# Mutations in an antibody Fv against a DUF3846 domain-containing protein

The Fv covers a surface of the DUF3846 domain-containing protein made up of strands, loops and short helical stretches, where acidic side chains lie beside leucines and aromatic rings. All structures here are computed, and each mutation's effect is inferred from prediction rather than measured.

Target: MKLYEVGCIVKDVQPKNGEKISLEEAQALVDGYVELVHLNDDNILLCDEEGLLKHKPINTLATIQARGLGWKGSYLVGSVLFLKDKEF

Starting Fv: VH: EVQLVQSGAEVKKPGASVKVSCKASGYTITNSAIHWVRQAPGQGLEWIGGIEARDGETYYRRKFQGRVTMTADTSTSTVYMELSSLRSEDTAVYYCARLVVGMYGNKDKTAYWGQGTLVTVSS VL: DVQVTQSPSSLSASVGDRVTITCRSSQSLDDIDGLQTISWYLHKPGKAPQLLIYDVSIRASGVPDRFSGSGSGTDFTLTISSLQPEDFATYYCLQVTPGNITFGQGTKVEIK

Predicted complex (target, then binder):
């Protein structure tokens, strides 16, 4: 699974215990309460549900990646975790 | 099922403080923020602020900055809103709510609101 | 702070009428950078507000399909395609912008 951080930074991340990431781990990575967005081909992304309210900056690279996976929204903000549905 | 249950009505004098509680059941408050909204008599809804119980992060509307304090007790699934230096114009019904503030989700969502707490400020 | 203005402030309508309510946000170049979301709430006296629409156009769980939302930029619309007896209420838009949540002042929909 890949964490997209603001500033065009992409990191490979692994779940602490097993193949599935826990809610607590996901919330720590996105630094907030998790919102889940379904994408194409069993891809999902997780982001901060309140990122807009918190003034998180636009994540341009995550936005491009999400649109390439079928997302039709405007912009993603803050850190975004991309993974398979089965991994969460 | 999700419920937000608020403390009872209060009558206060100008200059006092009020602390309203909001207890969540059927829902873990560390999974989302709780917001506070009020409605003065004959007026519309007004957002006061919100709290993320997970880390205690708060955001207050500028108008209330310095007079409002929000806290959470995760062990009792309860959040609190305290408003100080009360004035007569603070007379209102105060709601706690789980608002839908995300802009990206495809899941079915709904908001949850407490029953409201009437705070009357009178001399 | 960002301000949100609804129009009309009140209207009279009959059962079966098509009702349109608009919500216009003020924007600051410093605050929004084109990011916002709009939701719509129904509020009846003595009851908690009820979510109708979130993310501009998505109906909340259990909301009938006569309610629809649309809009972009600074102008947003709630439409009730065929008003029902239970729809007489006050309607609020709620705007989320960077750092702020703002309700419109409300639109009271009354029976004619």
């Amino acid at each position: 699974m890949k964490l997209y951080e603001v500033g065009c930074i992409v990191k490979d991340v692994q779940p602490k215990n097993g193949e599935k990431i826990s809610l607590e781990e996901a919330q720590a990575l996105v630094d907030g309460y998790v919102e889940l967005v379904h994408l194409n081909d069993d891809n999902i992304l997780l982001c901060d549900e309140e990122g807009l309210l918190k003034h998180k900056p636009i994540n341009t690279l995550a936005t491009i990646q999400a649109r390439g996976l079928g997302w039709k929204g405007s912009y993603l903000v803050g850190s975004v975790l991309f993974l398979k549905d089965k991994e969460f | 099922e999700v419920q937000l249950v608020q403390s009872g009505a209060e009558v206060k004098k100008p200059g006092a403080s009020v602390k309203v509680s909001c207890k969540a059941s059927g829902y873990t408050i560390t999974n989302s923020a709780i917001h506070w909204v009020r409605q003065a008599p004959g007026q519309g809804l007004e957002w006061i602020g919100g709290i993320e119980a997970r880390d205690g992060e708060t955001y207050y509307r500028r108008k209330f900055q310095g007079r409002v304090t929000m806290t959470a007790d995760t062990s009792t699934s309860t959040v609190y809103m305290e408003l100080s230096s009360l004035r007569s114009e603070d007379t209102a019904v105060y709601y706690c709510a789980r608002l839908v503030v995300g802009m990206y989700g495809n899941k079915d969502k709904t908001a949850y609101w407490g029953q409201g707490t009437l705070v009357t400020v009178s001399s | 702070d960002v301000q949100v203005t609804q129009s009309p402030s009140s209207l009279s309508a009959s059962v079966g009428d098509r009702v349109t309510i608009t919500c216009r946000s003020s924007q600051s170049l410093d605050d929004i950078d084109g990011l916002q979301t709009i939701s719509w709430y129904l509020h009846k006296p003595g009851k908690a507000p009820q979510l109708l629409i979130y993310d501009v156009s998505i109906r909340a769980s259990g909301v009938p399909d006569r309610f629809s939302g649309s809009g972009s930029g600074t102008d947003f619309t709630l439409t009730i395609s065929s008003l029902q007896p239970e729809d007489f209420a006050t309607y609020y838009c709620l705007q989320v912008t960077p750092g702020n949540i703002t309700f419109g002042q409300g639109t009271k929909v009354e029976i004619k």

Binder residues are marked heavy or light, and unmarked residues belong to the target. Numbering is sequential along each chain.

## Heavy A to M at position 53 and R to W at 54; light D to M at 33 and V to I at 96

This variant is a worse predicted binder than the starting design. Originally, the CDR-H2 backbone at heavy A53 and R54 hydrogen-bonds to Y33, light V96 grazes L52 and L53, and light D33 has no consistent partner. The variant cannot be placed reliably, and no single mutation can be blamed.

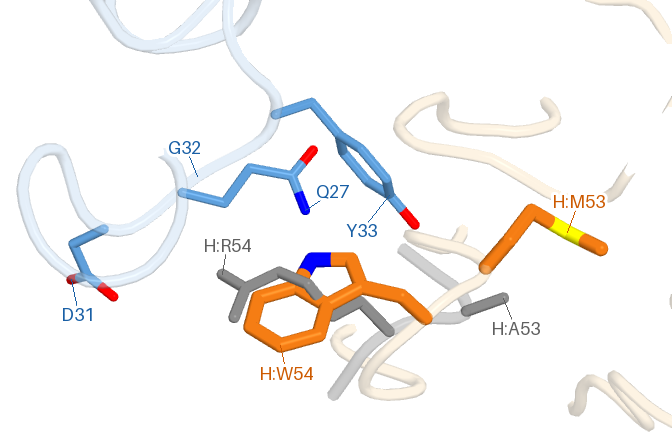
Heavy A to M at position 53 and R to W at 54 are overlaid on the earlier pose near Q27 and Y33, with old side chains gray, new ones orange and target residues blue. In every panel, a dashed line is a polar contact in that particular model; only those that persist from model to model count as bonds in the text.

## Light V to S at position 96

After this mutation, the Fv is expected to bind more loosely. Light V96 in CDR-L3 brushes L52 and L53, and with serine the pose is uncertain. A polar hydroxyl may suit these leucines poorly.

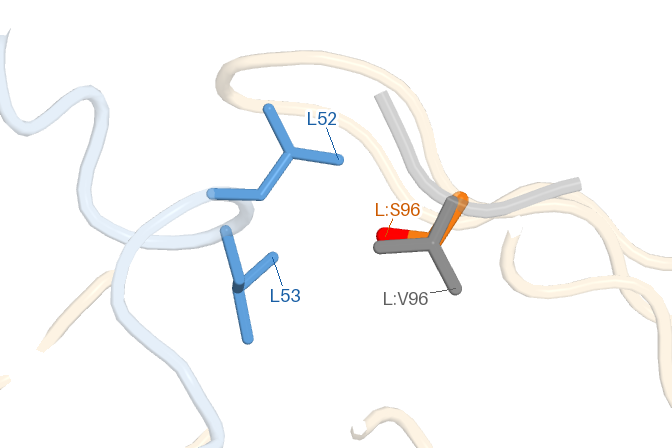
Light V to S at position 96 is shown with L52 and L53.

## Heavy K to N at position 107

By the model's reckoning, this variant binds about as well as the starting design. Neither residue at this CDR-H3 position steadily engages the target, suggesting that the charge is dispensable. Elsewhere, heavy R98 loses its salt bridge to E49 without evident cost.

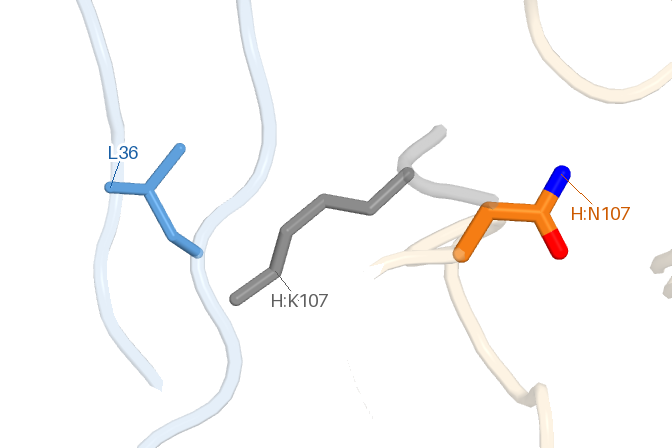
Heavy K to N at position 107 is shown with L36.

## Heavy R to N at position 54 and L to V at 99; light G to L at 99 and I to L at 101

This variant is a far worse predicted binder than the starting design. Beforehand, heavy R54 bonds to Y33, heavy L99 grazes E49, and L53 meets both the light I101 side chain and the light G99 backbone. Replacing glycine could strain CDR-L3, but no reliable pose emerges and the mutations' effects cannot be separated.

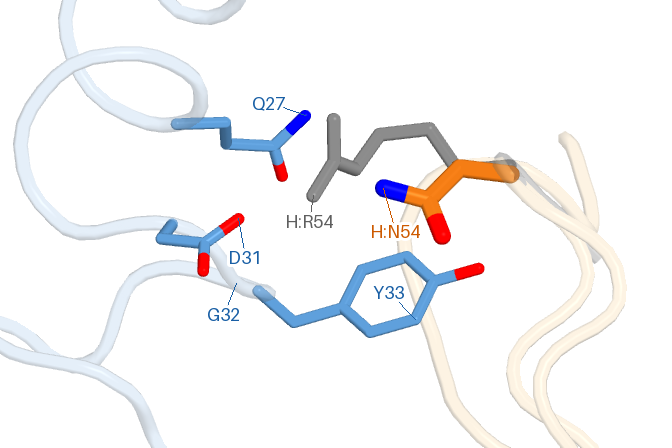
Heavy R to N at position 54 is overlaid on the earlier pose near Q27, D31 and Y33.

## Heavy E to R at position 52

After this charge reversal in CDR-H2, the Fv is expected to bind much as before. Heavy E52 touches Y33 and forms a salt bridge with K54, but lies near acidic D48. Arginine instead rests against the similarly charged K54, while heavy N31 gains a hydrogen bond to Q27. One repulsion may simply replace another.

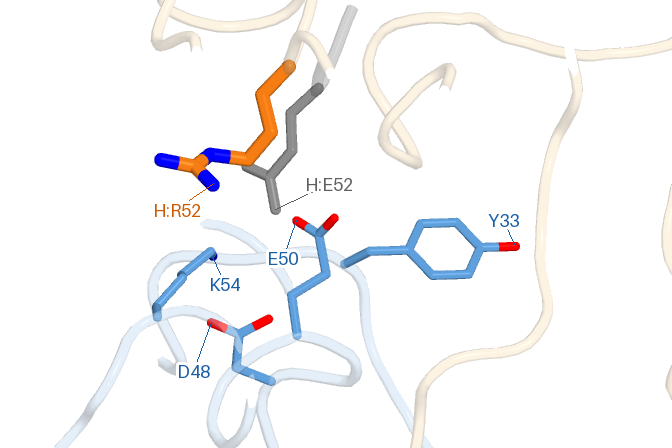
Heavy E to R at position 52 is shown with Y33, D48, E50 and K54.

## Heavy E to Y at position 52, A to Y at 53, G to Y at 102 and G to N at 105

The model rates this variant a weaker binder than the starting design. Originally, heavy E52 pairs with K54, the backbones of heavy A53 and G105 bond to Y33 and E35 respectively, and heavy G102 grazes E35 and E49. The added rings may crowd the interface, though the pose is too uncertain to tell.

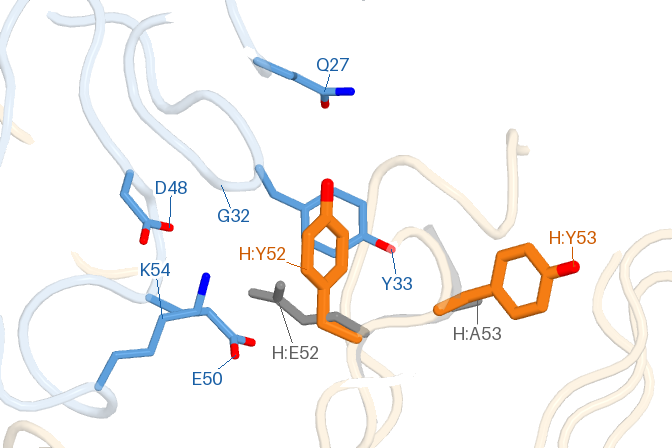
Heavy E to Y at position 52 and A to Y at 53 are overlaid on the earlier pose near Y33, D48 and K54.

## Heavy A to L at position 33

This variant is about as good a predicted binder as the starting design, which remains the best design so far. Heavy A33 in CDR-H1 touches E50, and leucine also reaches L53 and K54. Heavy N31 and Y59 gain contacts too, so more contact does not necessarily improve a design.

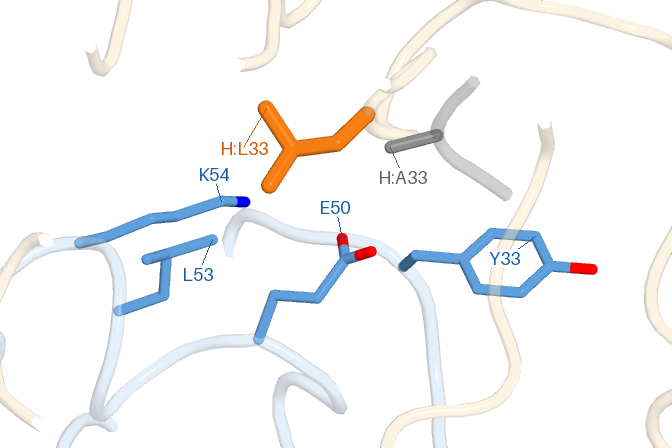
Heavy A to L at position 33 is shown with Y33, E50, L53 and K54.

## Heavy E to R at position 57

After this mutation, the Fv is expected to bind more tightly, and the change is carried forward. Heavy E57 in CDR-H2 grazes K54, whereas arginine has no consistent partner. Heavy Y59 settles against K54, but it also does so in variants that bring no gain, so the contacts leave this result unexplained.

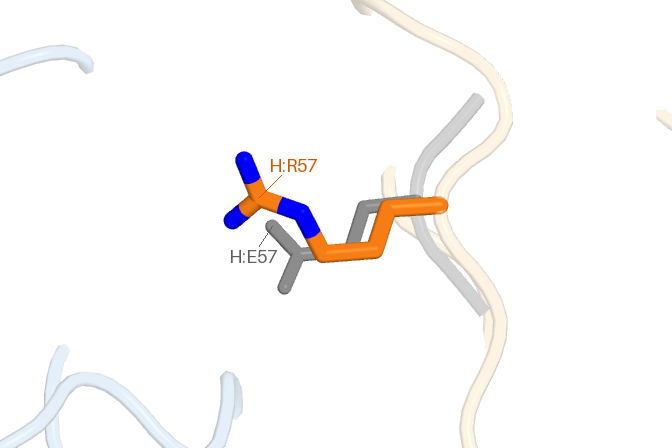
Heavy E to R at position 57 is shown with the old binder overlaid on the new pose and no target residue near enough to draw.

## Heavy G to S at position 102

By the model's reckoning, this variant is a stronger binder than the best design so far, and it is kept. In that design heavy G102 makes no lasting contact, while serine hydrogen-bonds to E35. A small hydroxyl donor suits a carboxylate and plausibly explains the gain. Elsewhere, the heavy I29 backbone bonds to Y33, and heavy D55 approaches the similarly charged D31.

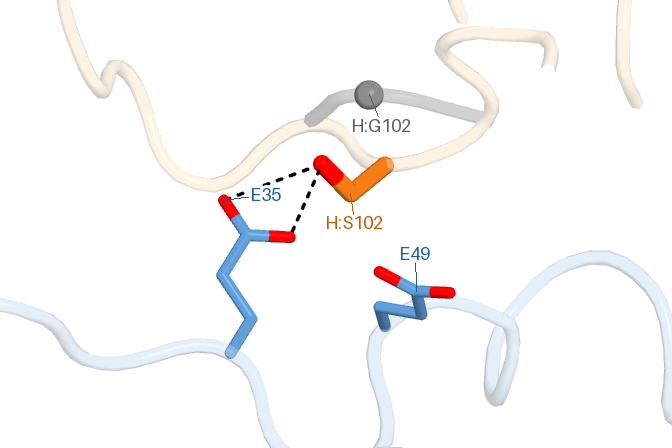
Heavy G to S at position 102 is shown with E35 and E49.

## Heavy N to E at position 31, S to H at 32 and N to T at 106; light V to I at 56

This variant is a better predicted binder than the best design so far, and all four mutations are kept. Heavy E31 rests against L23, which asparagine only brushes, and heavy H32 preserves a hydrogen bond to E49. Heavy T106 keeps the bond to E35 but drops one to the L36 backbone, while light position 56 stays disengaged.

Light G99 gains a backbone bond to L52, although heavy I29 loses its bond to Y33 and heavy R54 its contacts with D31 and G32. No mutation can be credited alone.

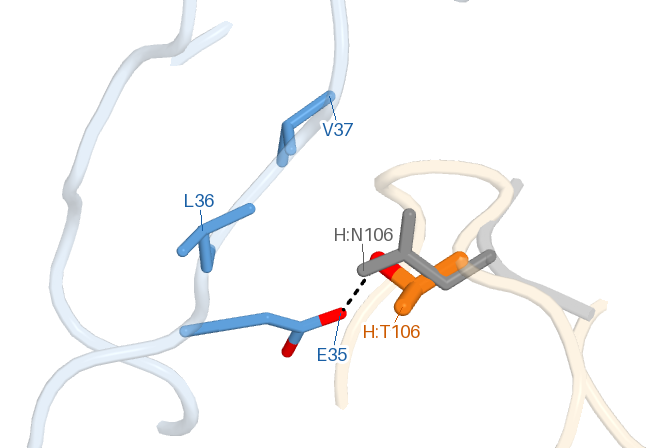
Heavy N to T at position 106 is shown with E35, L36 and V37.

## Heavy R to Y at position 54

After this mutation, the Fv is expected to bind more loosely. Tyrosine retains arginine's contacts with Y33 but not with Q27, and light L35 and G99 both lose their hold on L52. The long, flexible arginine may help seat the whole Fv.

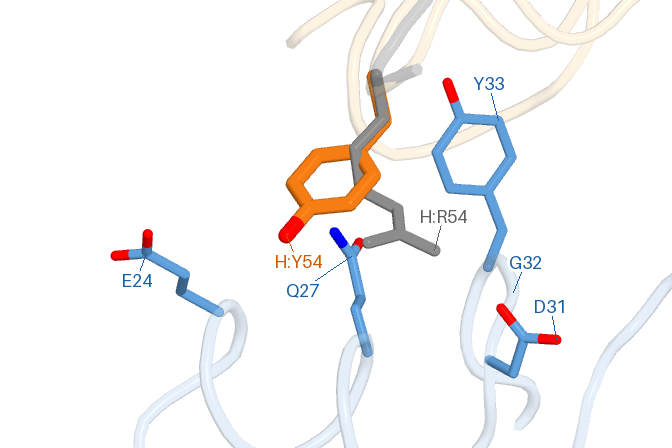
Heavy R to Y at position 54 is shown with Q27, D31 and Y33.

## Heavy Y to F at position 104

The model rates this variant a weaker binder than the best design so far. Both rings lie against E35, V37, C47 and L76, and the backbone bond to W71 persists. Phenylalanine, however, lacks the hydroxyl that bonds to the D48 backbone, which probably accounts for the loss.

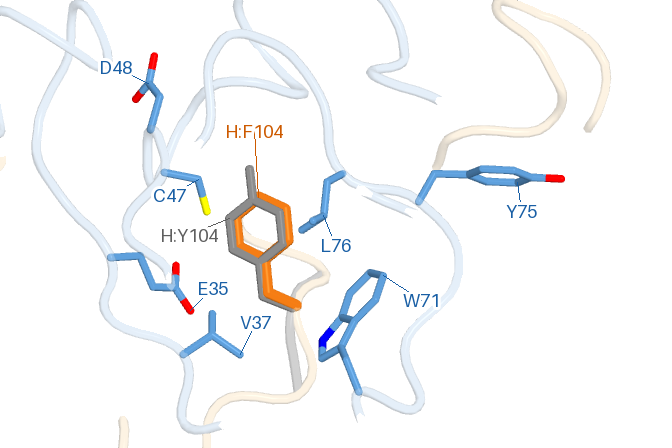
Heavy Y to F at position 104 is shown with V37, C47, D48, W71 and L76.

## Heavy I to E at position 29 and E to D at 31; light L to V at 35 and T to A at 97

This variant is a worse predicted binder than the best design so far. Light L35 in CDR-L1 spans L52, I58 and Y75, but valine reaches only L52. The shorter heavy D31 merely grazes L23, and heavy position 29 and light position 97 shed faint contacts. Reduced reach may be responsible, though no mutation is tested alone.

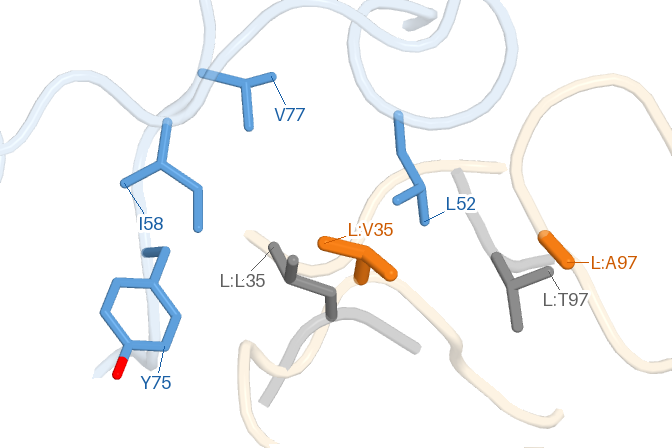
Light L to V at position 35 and T to A at 97 are shown with L52, I58 and Y75.

## Light T to Y at position 37

After this mutation, the Fv is expected to bind far more loosely. Either residue only brushes L52, but heavy M103 loses L52 and Y75, and light G99 loses its bond to L52. The large ring may displace its neighbours.

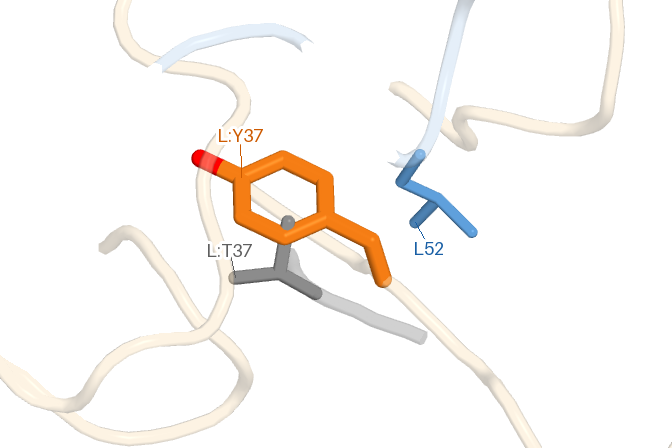
Light T to Y at position 37 is shown with L52.

## Heavy Y to R at position 59 and S to V at 102; light T to Y at 97 and P to L at 98

By the model's reckoning, this variant is a far weaker binder than the best design so far. Heavy position 59 shifts from K54 to L53, and heavy V102 touches E35 and E49 without serine's hydrogen bond. Light Y97 loses threonine's faint contacts, and light L98 keeps H55 but loses L52. Both polar and nonpolar losses may contribute, despite some new contacts nearby.

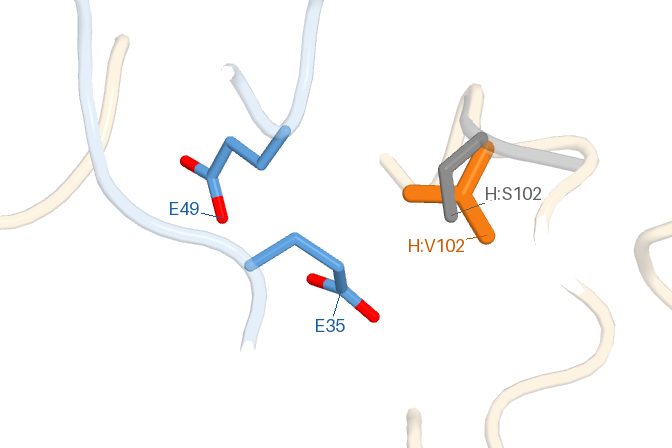
Heavy S to V at position 102 is shown with E35 and E49.

## Heavy A to W at position 53

This variant is a far worse predicted binder than the best design so far. The backbone bond to Y33 survives, and heavy R54 regains a salt bridge with D31. However, heavy Y104 loses V37, light V96 loses L53, and light G99 loses its bond to L52, suggesting that bulk here shifts the whole Fv.

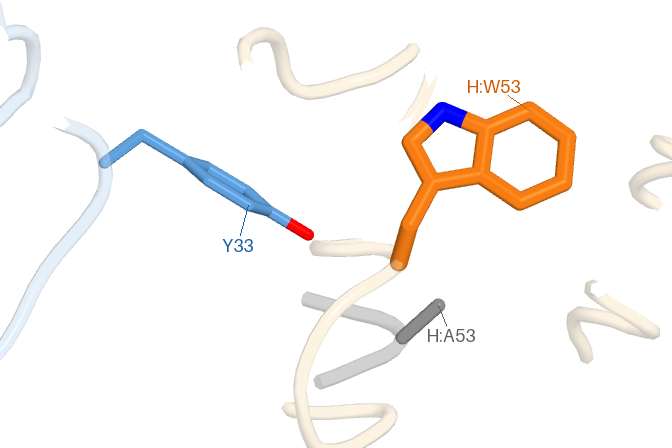
Heavy A to W at position 53 is shown with Y33.

## The best design and what the predictions favor

The best design overall carries heavy N to E at position 31, S to H at 32, E to R at 57, G to S at 102 and N to T at 106, plus light V to I at 56. It is predicted to bind far better than the starting design, and its interface is modelled with confidence.

Final Fv: VH: EVQLVQSGAEVKKPGASVKVSCKASGYTITEHAIHWVRQAPGQGLEWIGGIEARDGRTYYRRKFQGRVTMTADTSTSTVYMELSSLRSEDTAVYYCARLVVSMYGTKDKTAYWGQGTLVTVSS VL: DVQVTQSPSSLSASVGDRVTITCRSSQSLDDIDGLQTISWYLHKPGKAPQLLIYDISIRASGVPDRFSGSGSGTDFTLTISSLQPEDFATYYCLQVTPGNITFGQGTKVEIK

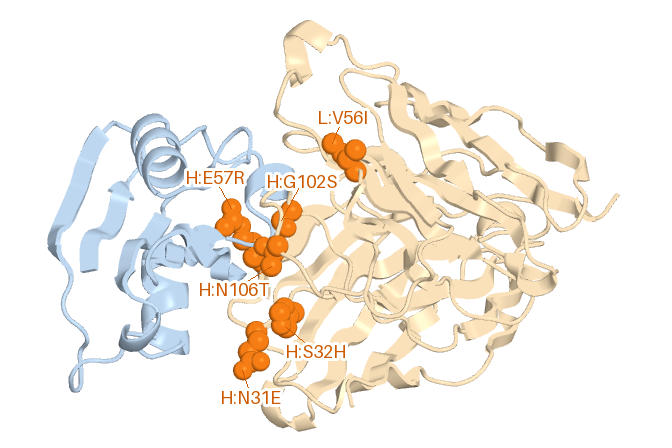
The final complex is shown with the target pale blue, the binder pale orange and side chains that differ from the start as orange spheres.

The predictions favor hydrogen-bond donors facing the target's acids: heavy S102, T106 and K109 at E35, heavy H32 at E49, and heavy H35 at E50. Heavy position 104 does better with tyrosine's hydroxyl as well as its ring. Arginine is preferred at heavy position 54, beside Q27 and Y33, and at heavy position 57 for reasons that remain unclear.

Around L52 and L53, the favored design uses nonpolar side chains, namely heavy M103 and light L35, V96, P98 and I101, with backbone bonds from light G99. The predictions argue against shortening these side chains or making them polar, although only light position 96 is tested alone. The clearest single changes to avoid are large aromatic rings at heavy position 53 and light position 37, which cost contacts elsewhere in the interface.